# Reading a nanobody interface with a bacterial SET domain-containing protein

The starting design is a 120-residue nanobody modelled against a bacterial SET domain-containing protein. All structures and binding effects here are computed predictions, and experiments might show something different.

Target sequence: MNQGAALYIHPGVKVRPCAWGYGVFTDAFIKAGDLIEECHYVKLPRAHSQNPQLQDYVFQLQWAANEAPREGEWVALVLGYGMIYNHAREPNTAYHREVARDLFCYHALRDIHPGEQLCISYGEDWWMSREQGVPA

Starting nanobody: EVQLVESGGRLVRTGGSLRLSCAASGLTSSNYTDSWFRQAPGKEREVVADINSLVGVANHADFVKGRFTISRDNAKNTVYLQMNSLKPEDTAVYYCARYDINGKHLFAHWGQGTQVTVSS

Here is the predicted structure of the unmutated complex.
Amino acid sequence: MNQGAALYIHPGVKVRPCAWGYGVFTDAFIKAGDLIEECHYVKLPRAHSQNPQLQDYVFQLQWAANEAPREGEWVALVLGYGMIYNHAREPNTAYHREVARDLFCYHALRDIHPGEQLCISYGEDWWMSREQGVPA
Amino acid sequence: EVQLVESGGRLVRTGGSLRLSCAASGLTSSNYTDSWFRQAPGKEREVVADINSLVGVANHADFVKGRFTISRDNAKNTVYLQMNSLKPEDTAVYYCARYDINGKHLFAHWGQGTQVTVSS
Repeated sequence: MNQGAALYIHPGVKVRPCAWGYGVFTDAFIKAGDLIEECHYVKLPRAHSQNPQLQDYVFQLQWAANEAPREGEWVALVLGYGMIYNHAREPNTAYHREVARDLFCYHALRDIHPGEQLCISYGEDWWMSREQGVPA
Repeated sequence: EVQLVESGGRLVRTGGSLRLSCAASGLTSSNYTDSWFRQAPGKEREVVADINSLVGVANHADFVKGRFTISRDNAKNTVYLQMNSLKPEDTAVYYCARYDINGKHLFAHWGQGTQVTVSS
């Protein structure tokens, strides 16, 4: 058990204003595959997350009906900068789950140069649920 | 639909070895985390190990470190758990899971489990 350890965030990564409010940017070079940020999250029942403004930030944790064990339908409020990363059609950043520490971990998909915004993909389902496939 | 089928669970003696397999079929994204969990009778489920498809780094729980190793065979779409130096405390149903990531939507798929029993 890894208790009390500080979560990582790449020292060059910063939050800055942009056209949509805020975004995550880097002042430093980040090599493809490098870890960017380790994030805790808060889990909420999906029924408690129906506020439209909240829906733009949450991650959907959906489970197949035939799974064992079963969990209810949930959303994740990903902390740190985890809900600040904006969408790009060709993202330079992705996240994965590290299950052993129950984290969301963000990493570079390609080399990222100083000044670039770090963007992920929100996925087609996110855009379709808003009735317009509106890219960022 | 993703399907996960575990195999390899059986009765083994203390100190023995066993390899579990989890064969995946169906379409997933390129980004997923495969995990092994176990659950013994009367106990909570616990994470044994995980490995992500993009970063490739394996993580193991402290109680199995040095004894168990998670690995993947990409060509066979299969994840393995090599279990060495088995103890009676390792007796459990072992499950594999795949956490498939599609943007802001994360789906978990679970296998049915395979029983491992370690005798004294």

Residues are numbered sequentially along each chain, not by an antibody scheme. The binder's CDR3 runs beside target Gln60 and Gln62, pairing backbone to backbone, with binder Lys104 and Leu106 resting against aromatic side chains. CDR1 and CDR2 follow a second target strand, where binder Asn31, Thr33 and Asp50 hydrogen-bond to the backbone from target Tyr95 to Ala100. The binder's framework adds Phe37 and Val47 against target Val99.

Each candidate is built on, and compared with, the best design so far, called the template.

## Asn102Arg

With Asn102Arg in CDR3, binding is expected to increase relative to the starting design. The asparagine only brushes target Tyr122 through Asp125, and the arginine grazes just Tyr122 and Gly123 of that stretch, while binder Arg45 leaves target Pro69. These contacts do not explain the gain, although a positive charge might benefit at a distance from the acidic target Glu124 and Asp125. This candidate becomes the template.

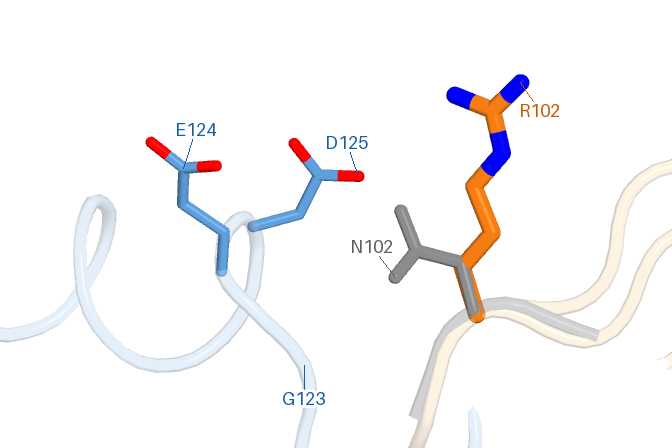
Asn102Arg, with the old side chain in gray, the new one in orange, and target Gly123, Glu124 and Asp125 in blue. Each close-up shows one of several predicted models, with close polar atoms joined by dashes; the text goes by what most predictions agree on, which may be fewer bonds.

## Leu106Ile

Introducing Leu106Ile into CDR3 keeps the predicted affinity about the same. Leucine lies among target Phe59, Leu61, Tyr95, Arg97 and Phe104. Isoleucine keeps all but the Phe59 contact and preserves the backbone pairing with target Gln60 and Gln62, while binder Ile101 picks up target Arg97. The site appears to tolerate a different branching pattern. The template retains leucine.

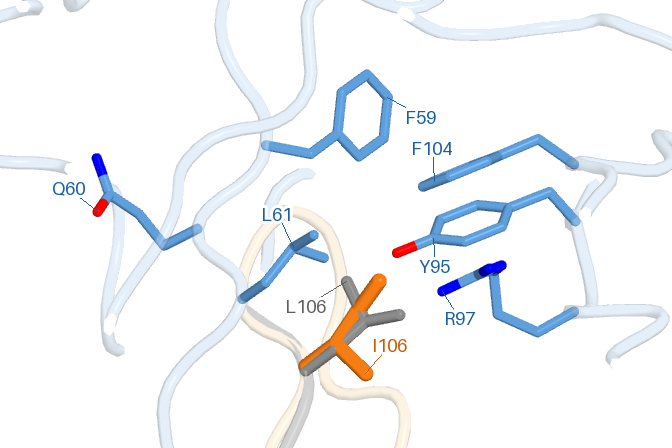
Leu106Ile among target Phe59, Leu61, Tyr95, Arg97 and Phe104.

## Lys104Arg

For the binder carrying Lys104Arg, predicted association is disfavored relative to the template. This CDR3 lysine hydrogen-bonds to the backbone of target Asp56 and Tyr57 and lies against target Phe59, Tyr122 and Trp126. Arginine does all of this and adds packing with target Tyr57, so the contacts alone do not explain the loss. Its broad, flat guanidinium may fit less comfortably than lysine's compact amine. Lysine stays.

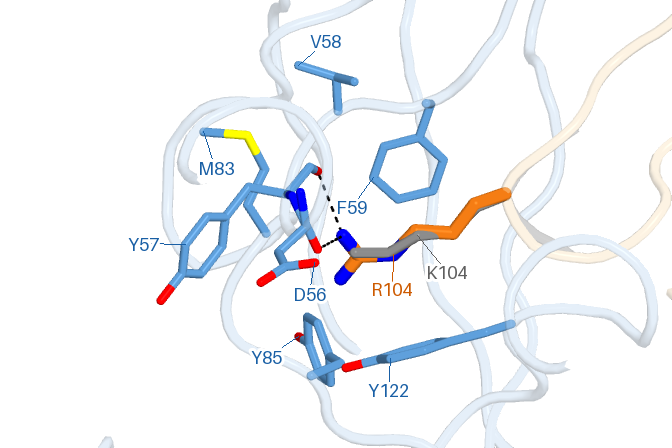
Lys104Arg with target Asp56, Tyr57, Phe59 and Tyr122.

## Asn31Asp

Asn31Asp is predicted to destabilize the complex greatly. The CDR1 asparagine hydrogen-bonds to the backbone of target Tyr95, whereas aspartate makes no lasting contact. Binder Val55 also loses target His96, and binder His105 loses target Trp126. An amide can donate a hydrogen bond and a carboxylate of nearly the same shape cannot, so this position probably needs a donor. The change is dropped.

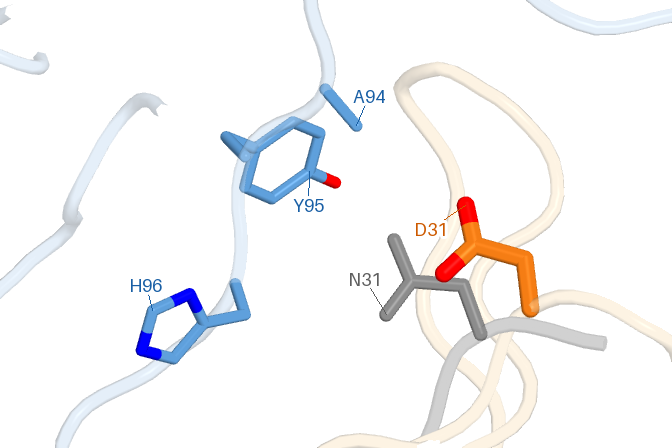
Asn31Asp beside target Ala94, Tyr95 and His96.

## Asp50Phe

Against the target, the Asp50Phe candidate is predicted to perform far worse than the template. In CDR2, aspartate hydrogen-bonds to the backbone of target Val99 and Ala100, a natural role for a carboxylate facing backbone NH groups. Phenylalanine covers target Glu98 through Ala100 but cannot make those bonds.

Binder Tyr99 gains contact with target Arg97, but binder Thr33 loses its hold on that residue and binder Ser35 leaves target Val99. The ring seems both to remove a polar anchor and to disturb its neighbors. Aspartate remains.

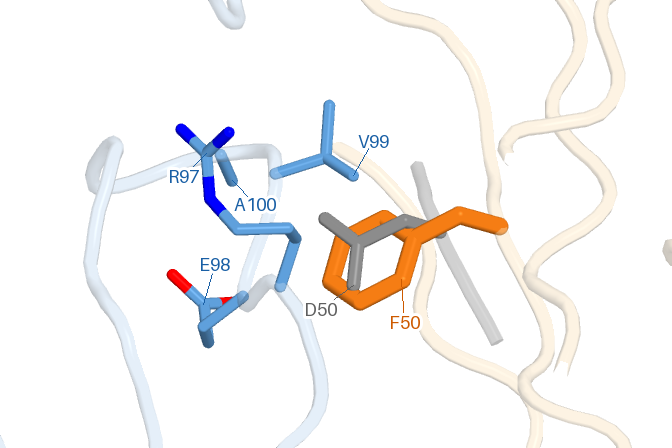
Asp50Phe next to target Arg97, Glu98, Val99 and Ala100.

## Ala108Leu

Applied to the template, Ala108Leu favors predicted binding. In the template's model, this CDR3 alanine only skims target Gln62 and Ala64. Leucine pairs its backbone with target Gln62 and rests against target Trp63, and binder Asn59 gains a hydrogen bond to target Glu98. The loop may be better seated, though alanine makes the same local contacts in the starting design, so the explanation is tentative. Leu108 joins Arg102 in the template.

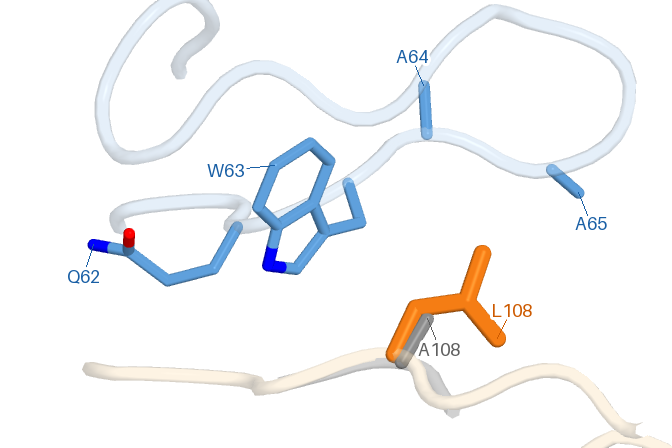
Ala108Leu alongside target Gln62, Trp63, Ala64 and Ala65.

## Thr33Ser

With Thr33Ser in CDR1, binding is expected to decrease. Threonine and serine both lie against target Arg97 and hydrogen-bond to its backbone, so the differences are elsewhere. Binder Val55, Asn59 and Leu108 lose packing with target His96, Glu98 and Trp63, respectively, while binder Asn52 gains a bond to target His96 and binder Tyr99 meets target Arg97. Threonine's methyl group may help settle the wider interface. The template keeps it.

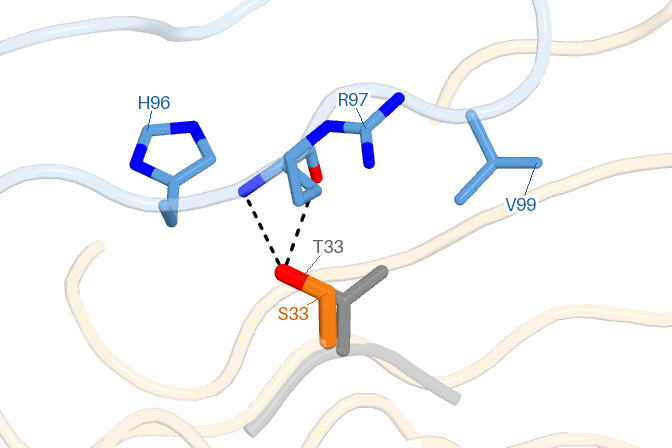
Thr33Ser with target His96, Arg97 and Val99.

## Thr33Trp

Introducing Thr33Trp sharply lowers the predicted affinity. The candidate cannot be placed reliably on the target, so its contacts are unknown. A reasonable inference is that the bulky indole has no room where threonine's small hydroxyl reaches the backbone of target Arg97. The change is not kept.

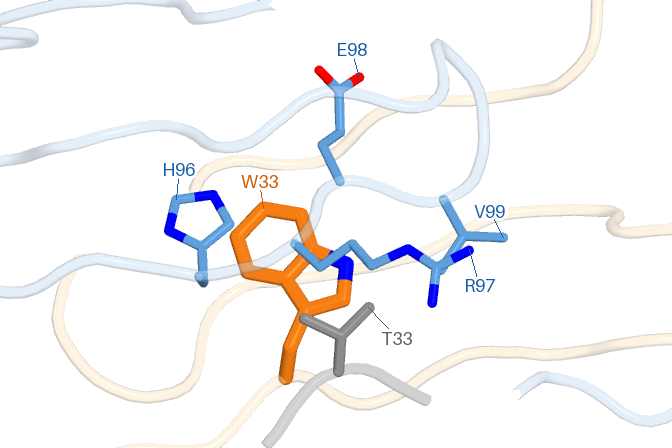
Thr33Trp near target His96, Arg97, Glu98 and Val99.

## Tyr99Ile

For the binder carrying Tyr99Ile, modelled association is favored over the template. At the base of CDR3, tyrosine leans on target Val99, whereas isoleucine lies against target Arg97. Binder Ile101 now meets that arginine too, although binder Asn59 loses its hydrogen bond to target Glu98. Arginine has a hydrocarbon stem as well as a charged tip, and a compact aliphatic residue may fit along it better than a ring does. Ile99 is carried forward with Arg102 and Leu108.

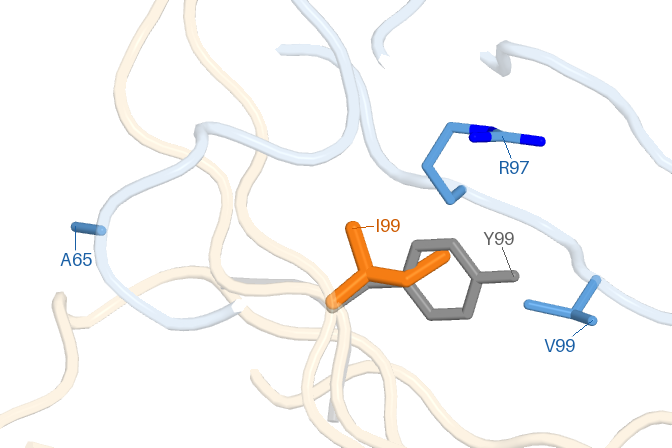
Tyr99Ile with target Ala65, Arg97 and Val99.

## Leu106Gln

Leu106Gln leaves the predicted stability of the complex essentially unchanged. Glutamine gives up leucine's contact with target Phe59, but keeps the remaining packing and the backbone pairing, and adds hydrogen bonds to target Tyr95 and Arg97. Burying an amide means stripping water from it, so the new bonds may only repay that cost. Leucine stays in the template.

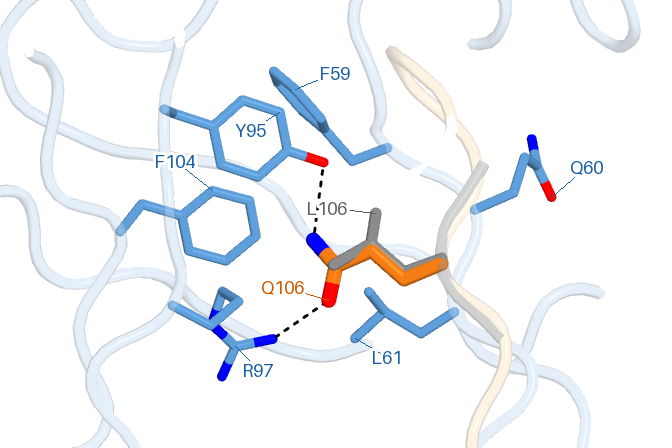
Leu106Gln surrounded by target Phe59, Leu61, Tyr95, Arg97 and Phe104.

## Ser35Arg

The Ser35Arg candidate is computed to perform far worse than the template. At this CDR1 position, both side chains touch target Val99. With arginine, however, binder Phe37 loses target Val99 and binder Val47 loses target Ala100. A long, charged side chain probably crowds this small nonpolar patch and holds the framework away from it. Serine is retained.

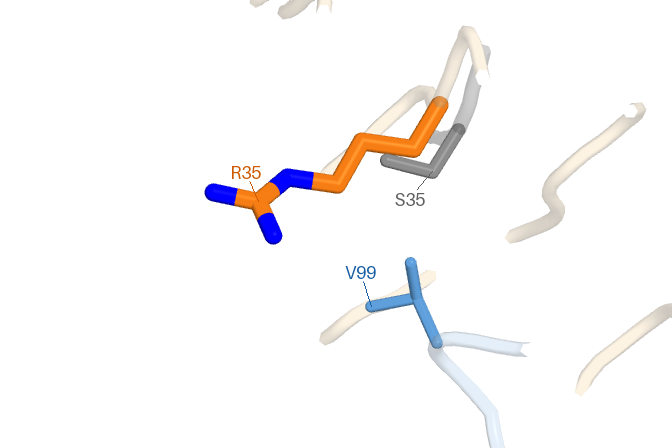
Ser35Arg beside target Val99.

## Leu108Gly

Applied to the template, Leu108Gly is predicted to be roughly neutral for binding. In the current template, leucine makes only glancing contact with target Gln62, while glycine forms backbone hydrogen bonds with target Gln62 and Ala64. The leucine side chain thus seems dispensable here, which cautions against attributing the earlier Ala108Leu gain simply to hydrophobic packing. The template keeps Leu108.

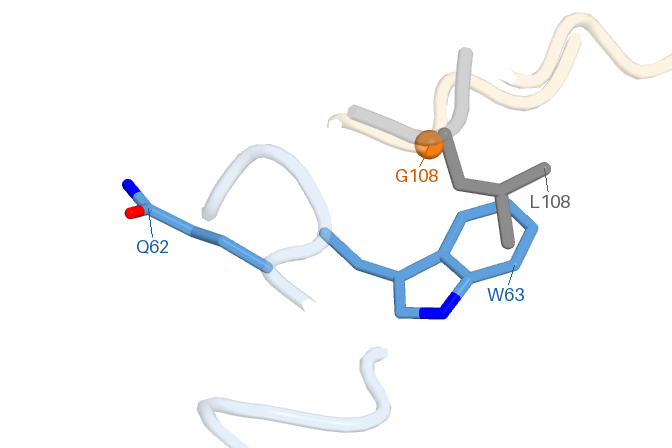
Leu108Gly next to target Gln62 and Trp63.

## Phe107Tyr

With Phe107Tyr in CDR3, binding is expected to stay about level with the template. Phenylalanine lightly brushes target Trp63 and Asp125. Tyrosine settles against target Gln62 and hydrogen-bonds to it and to target Asp125. These polar partners may be just as well satisfied by water, leaving little net gain. Phenylalanine remains.

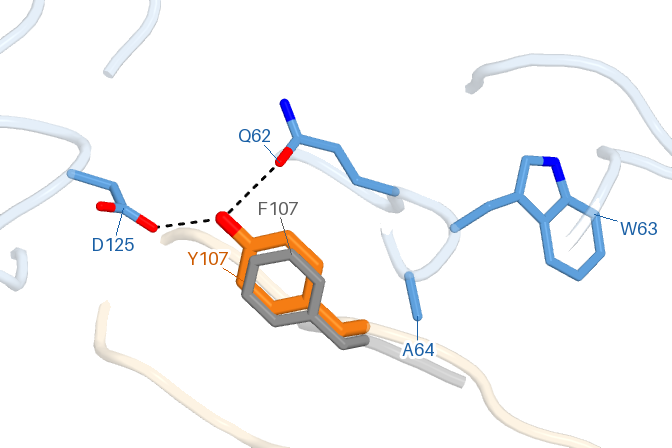
Phe107Tyr with target Gln62, Trp63, Ala64 and Asp125.

## Thr33Ile

Introducing Thr33Ile lowers the computed affinity. Isoleucine contacts target His96 and Arg97 but has no hydroxyl for threonine's bond to the backbone. Binder Asn52 gains a hydrogen bond to target His96, while binder Ser35, Val55 and Ile99 lose target Val99, His96 and Arg97, respectively. Together with serine and tryptophan, this suggests that the position needs a hydroxyl and a small branched shape at once. Threonine supplies both and stays.

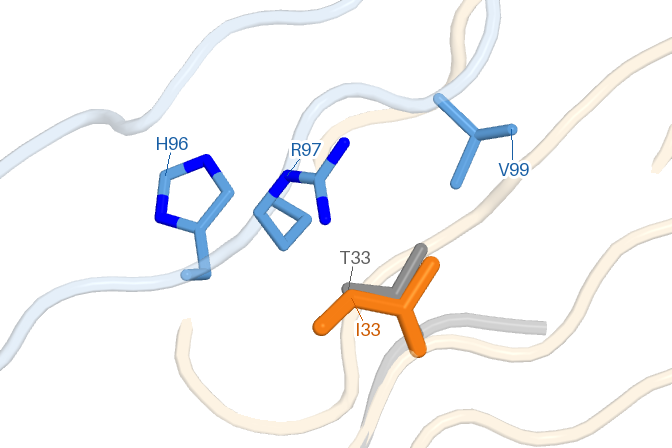
Thr33Ile alongside target His96, Arg97 and Val99.

## Lys104Tyr

For the binder carrying Lys104Tyr, predicted association is strongly disfavored. No dependable bound arrangement emerges, so any reason must be inferred from the template. There, lysine's slender chain passes target aromatic rings to reach the backbone of target Asp56 and Tyr57. A rigid, uncharged ring is unlikely to reproduce that fit. The change is dropped.

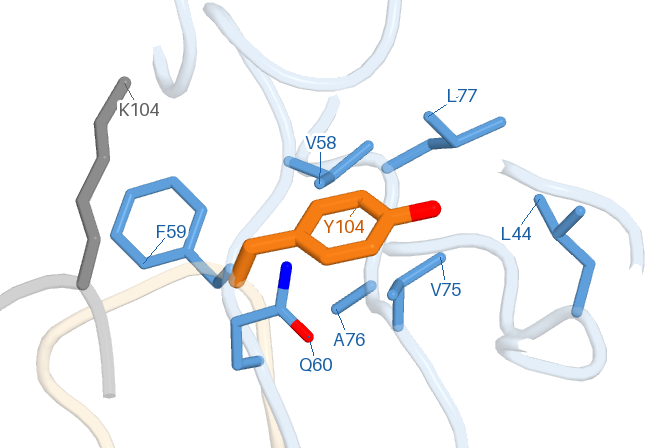
Lys104Tyr laid onto the template's pose, with nearby target residues including Val58, Phe59 and Gln60.

## Val55Asn

Val55Asn is expected to destabilize the complex. This CDR2 valine sits against target His96 and His107, which asparagine hardly reaches, and binder Ile101 also loses target Arg97. Although histidine is polar, its ring offers a flat packing surface that may suit valine's methyl groups better than an amide. Valine is kept.

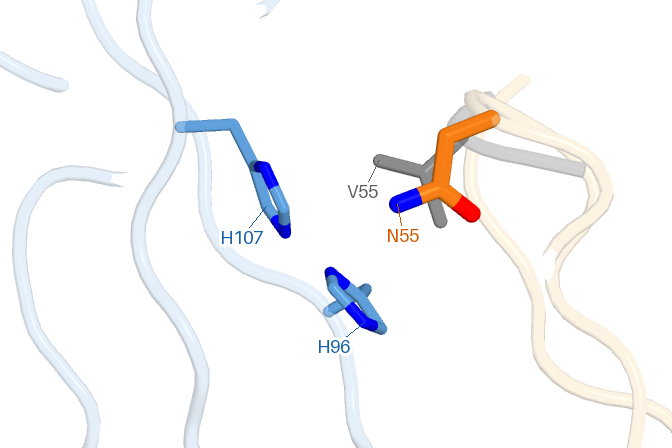
Val55Asn with target His96 and His107.

## Gly103Arg

Against the target, the Gly103Arg candidate is predicted to fare far worse than the template. The CDR3 backbone still hydrogen-bonds to target Tyr95, and arginine adds packing with target Tyr122 and Gly123. However, binder Thr33 and Ile101 lose packing with target Arg97, as does binder His105 with target Asp125. Glycine's small size or backbone freedom probably lets the surrounding residues sit close. It remains in the template.

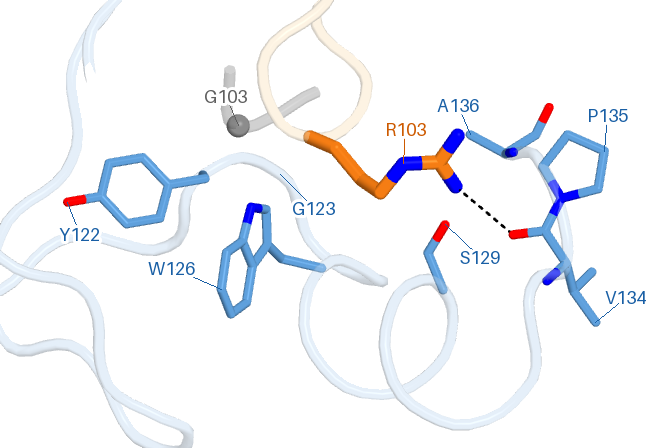
Gly103Arg near target residues including Tyr122, Gly123 and Trp126.

## Asn31Asp on the template with Ile99 and Leu108

Applied to this template, Asn31Asp again strongly disfavors predicted binding. The hydrogen bond to the backbone of target Tyr95 gives way to a faint touch. Binder Ile101 loses target Arg97, while binder His105 gains target Ala136. These secondary shifts differ from those in the earlier Asn31Asp candidate, leaving the missing donor as the likeliest shared cause. Asparagine stays.

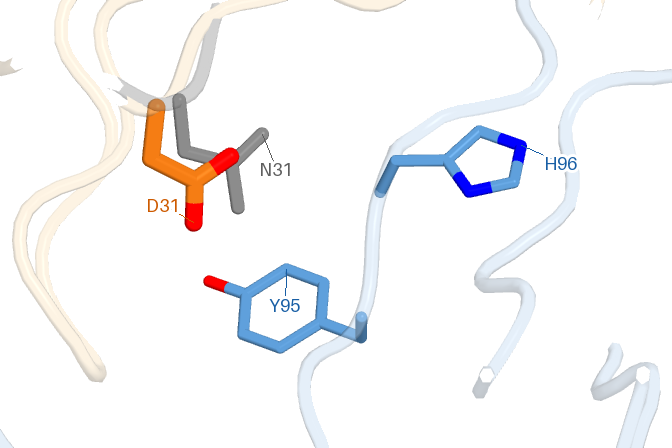
Asn31Asp next to target Tyr95 and His96.

## Tyr99Ile + Asn102Arg + Ala108Leu

The best design overall carries Tyr99Ile + Asn102Arg + Ala108Leu. It is predicted to bind far better than the starting design, and its interface is modelled with confidence.

Final nanobody: EVQLVESGGRLVRTGGSLRLSCAASGLTSSNYTDSWFRQAPGKEREVVADINSLVGVANHADFVKGRFTISRDNAKNTVYLQMNSLKPEDTAVYYCARIDIRGKHLFLHWGQGTQVTVSS

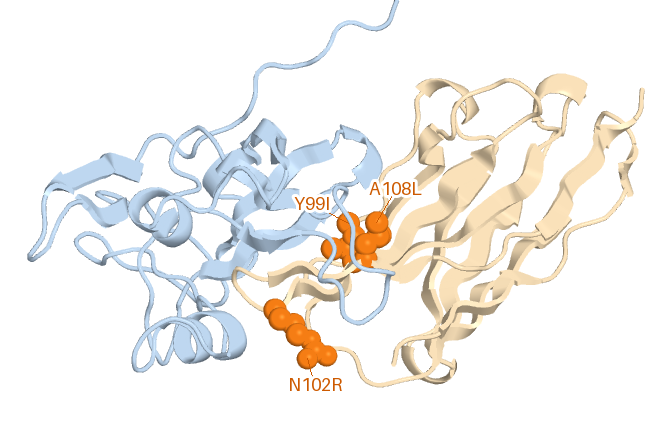
The whole final complex, with the target in pale blue, the binder in pale orange, and binder Ile99, Arg102 and Leu108 as orange spheres.

## What this target wants from a binder

The predictions favor side chains matched to the target's exposed backbone: an amide donor at binder position 31 for target Tyr95, threonine at 33 for target Arg97, and a carboxylate at 50 for target Val99 and Ala100. Binder position 104 favors lysine, even over arginine, for reaching target Asp56 and Tyr57.

Around these anchors, the models prefer compact residues: binder Val55 against the target histidines, binder Ile99 against target Arg97, and the small binder Ser35 and Gly103. Arginine is favored at binder position 102, for reasons the contacts leave open. Binder positions 106 to 108 are more forgiving. Leucine, isoleucine or glutamine serves at 106, each preserving the backbone pairing, as does phenylalanine or tyrosine at 107, and leucine or glycine at 108.

The predictions argue against large side chains at binder positions 33, 35, 50 and 103, aspartate at 31, asparagine at 55 and tyrosine at 104. They give no automatic reward for extra hydrogen bonds or packing, so a new contact should be weighed against what its neighbors lose.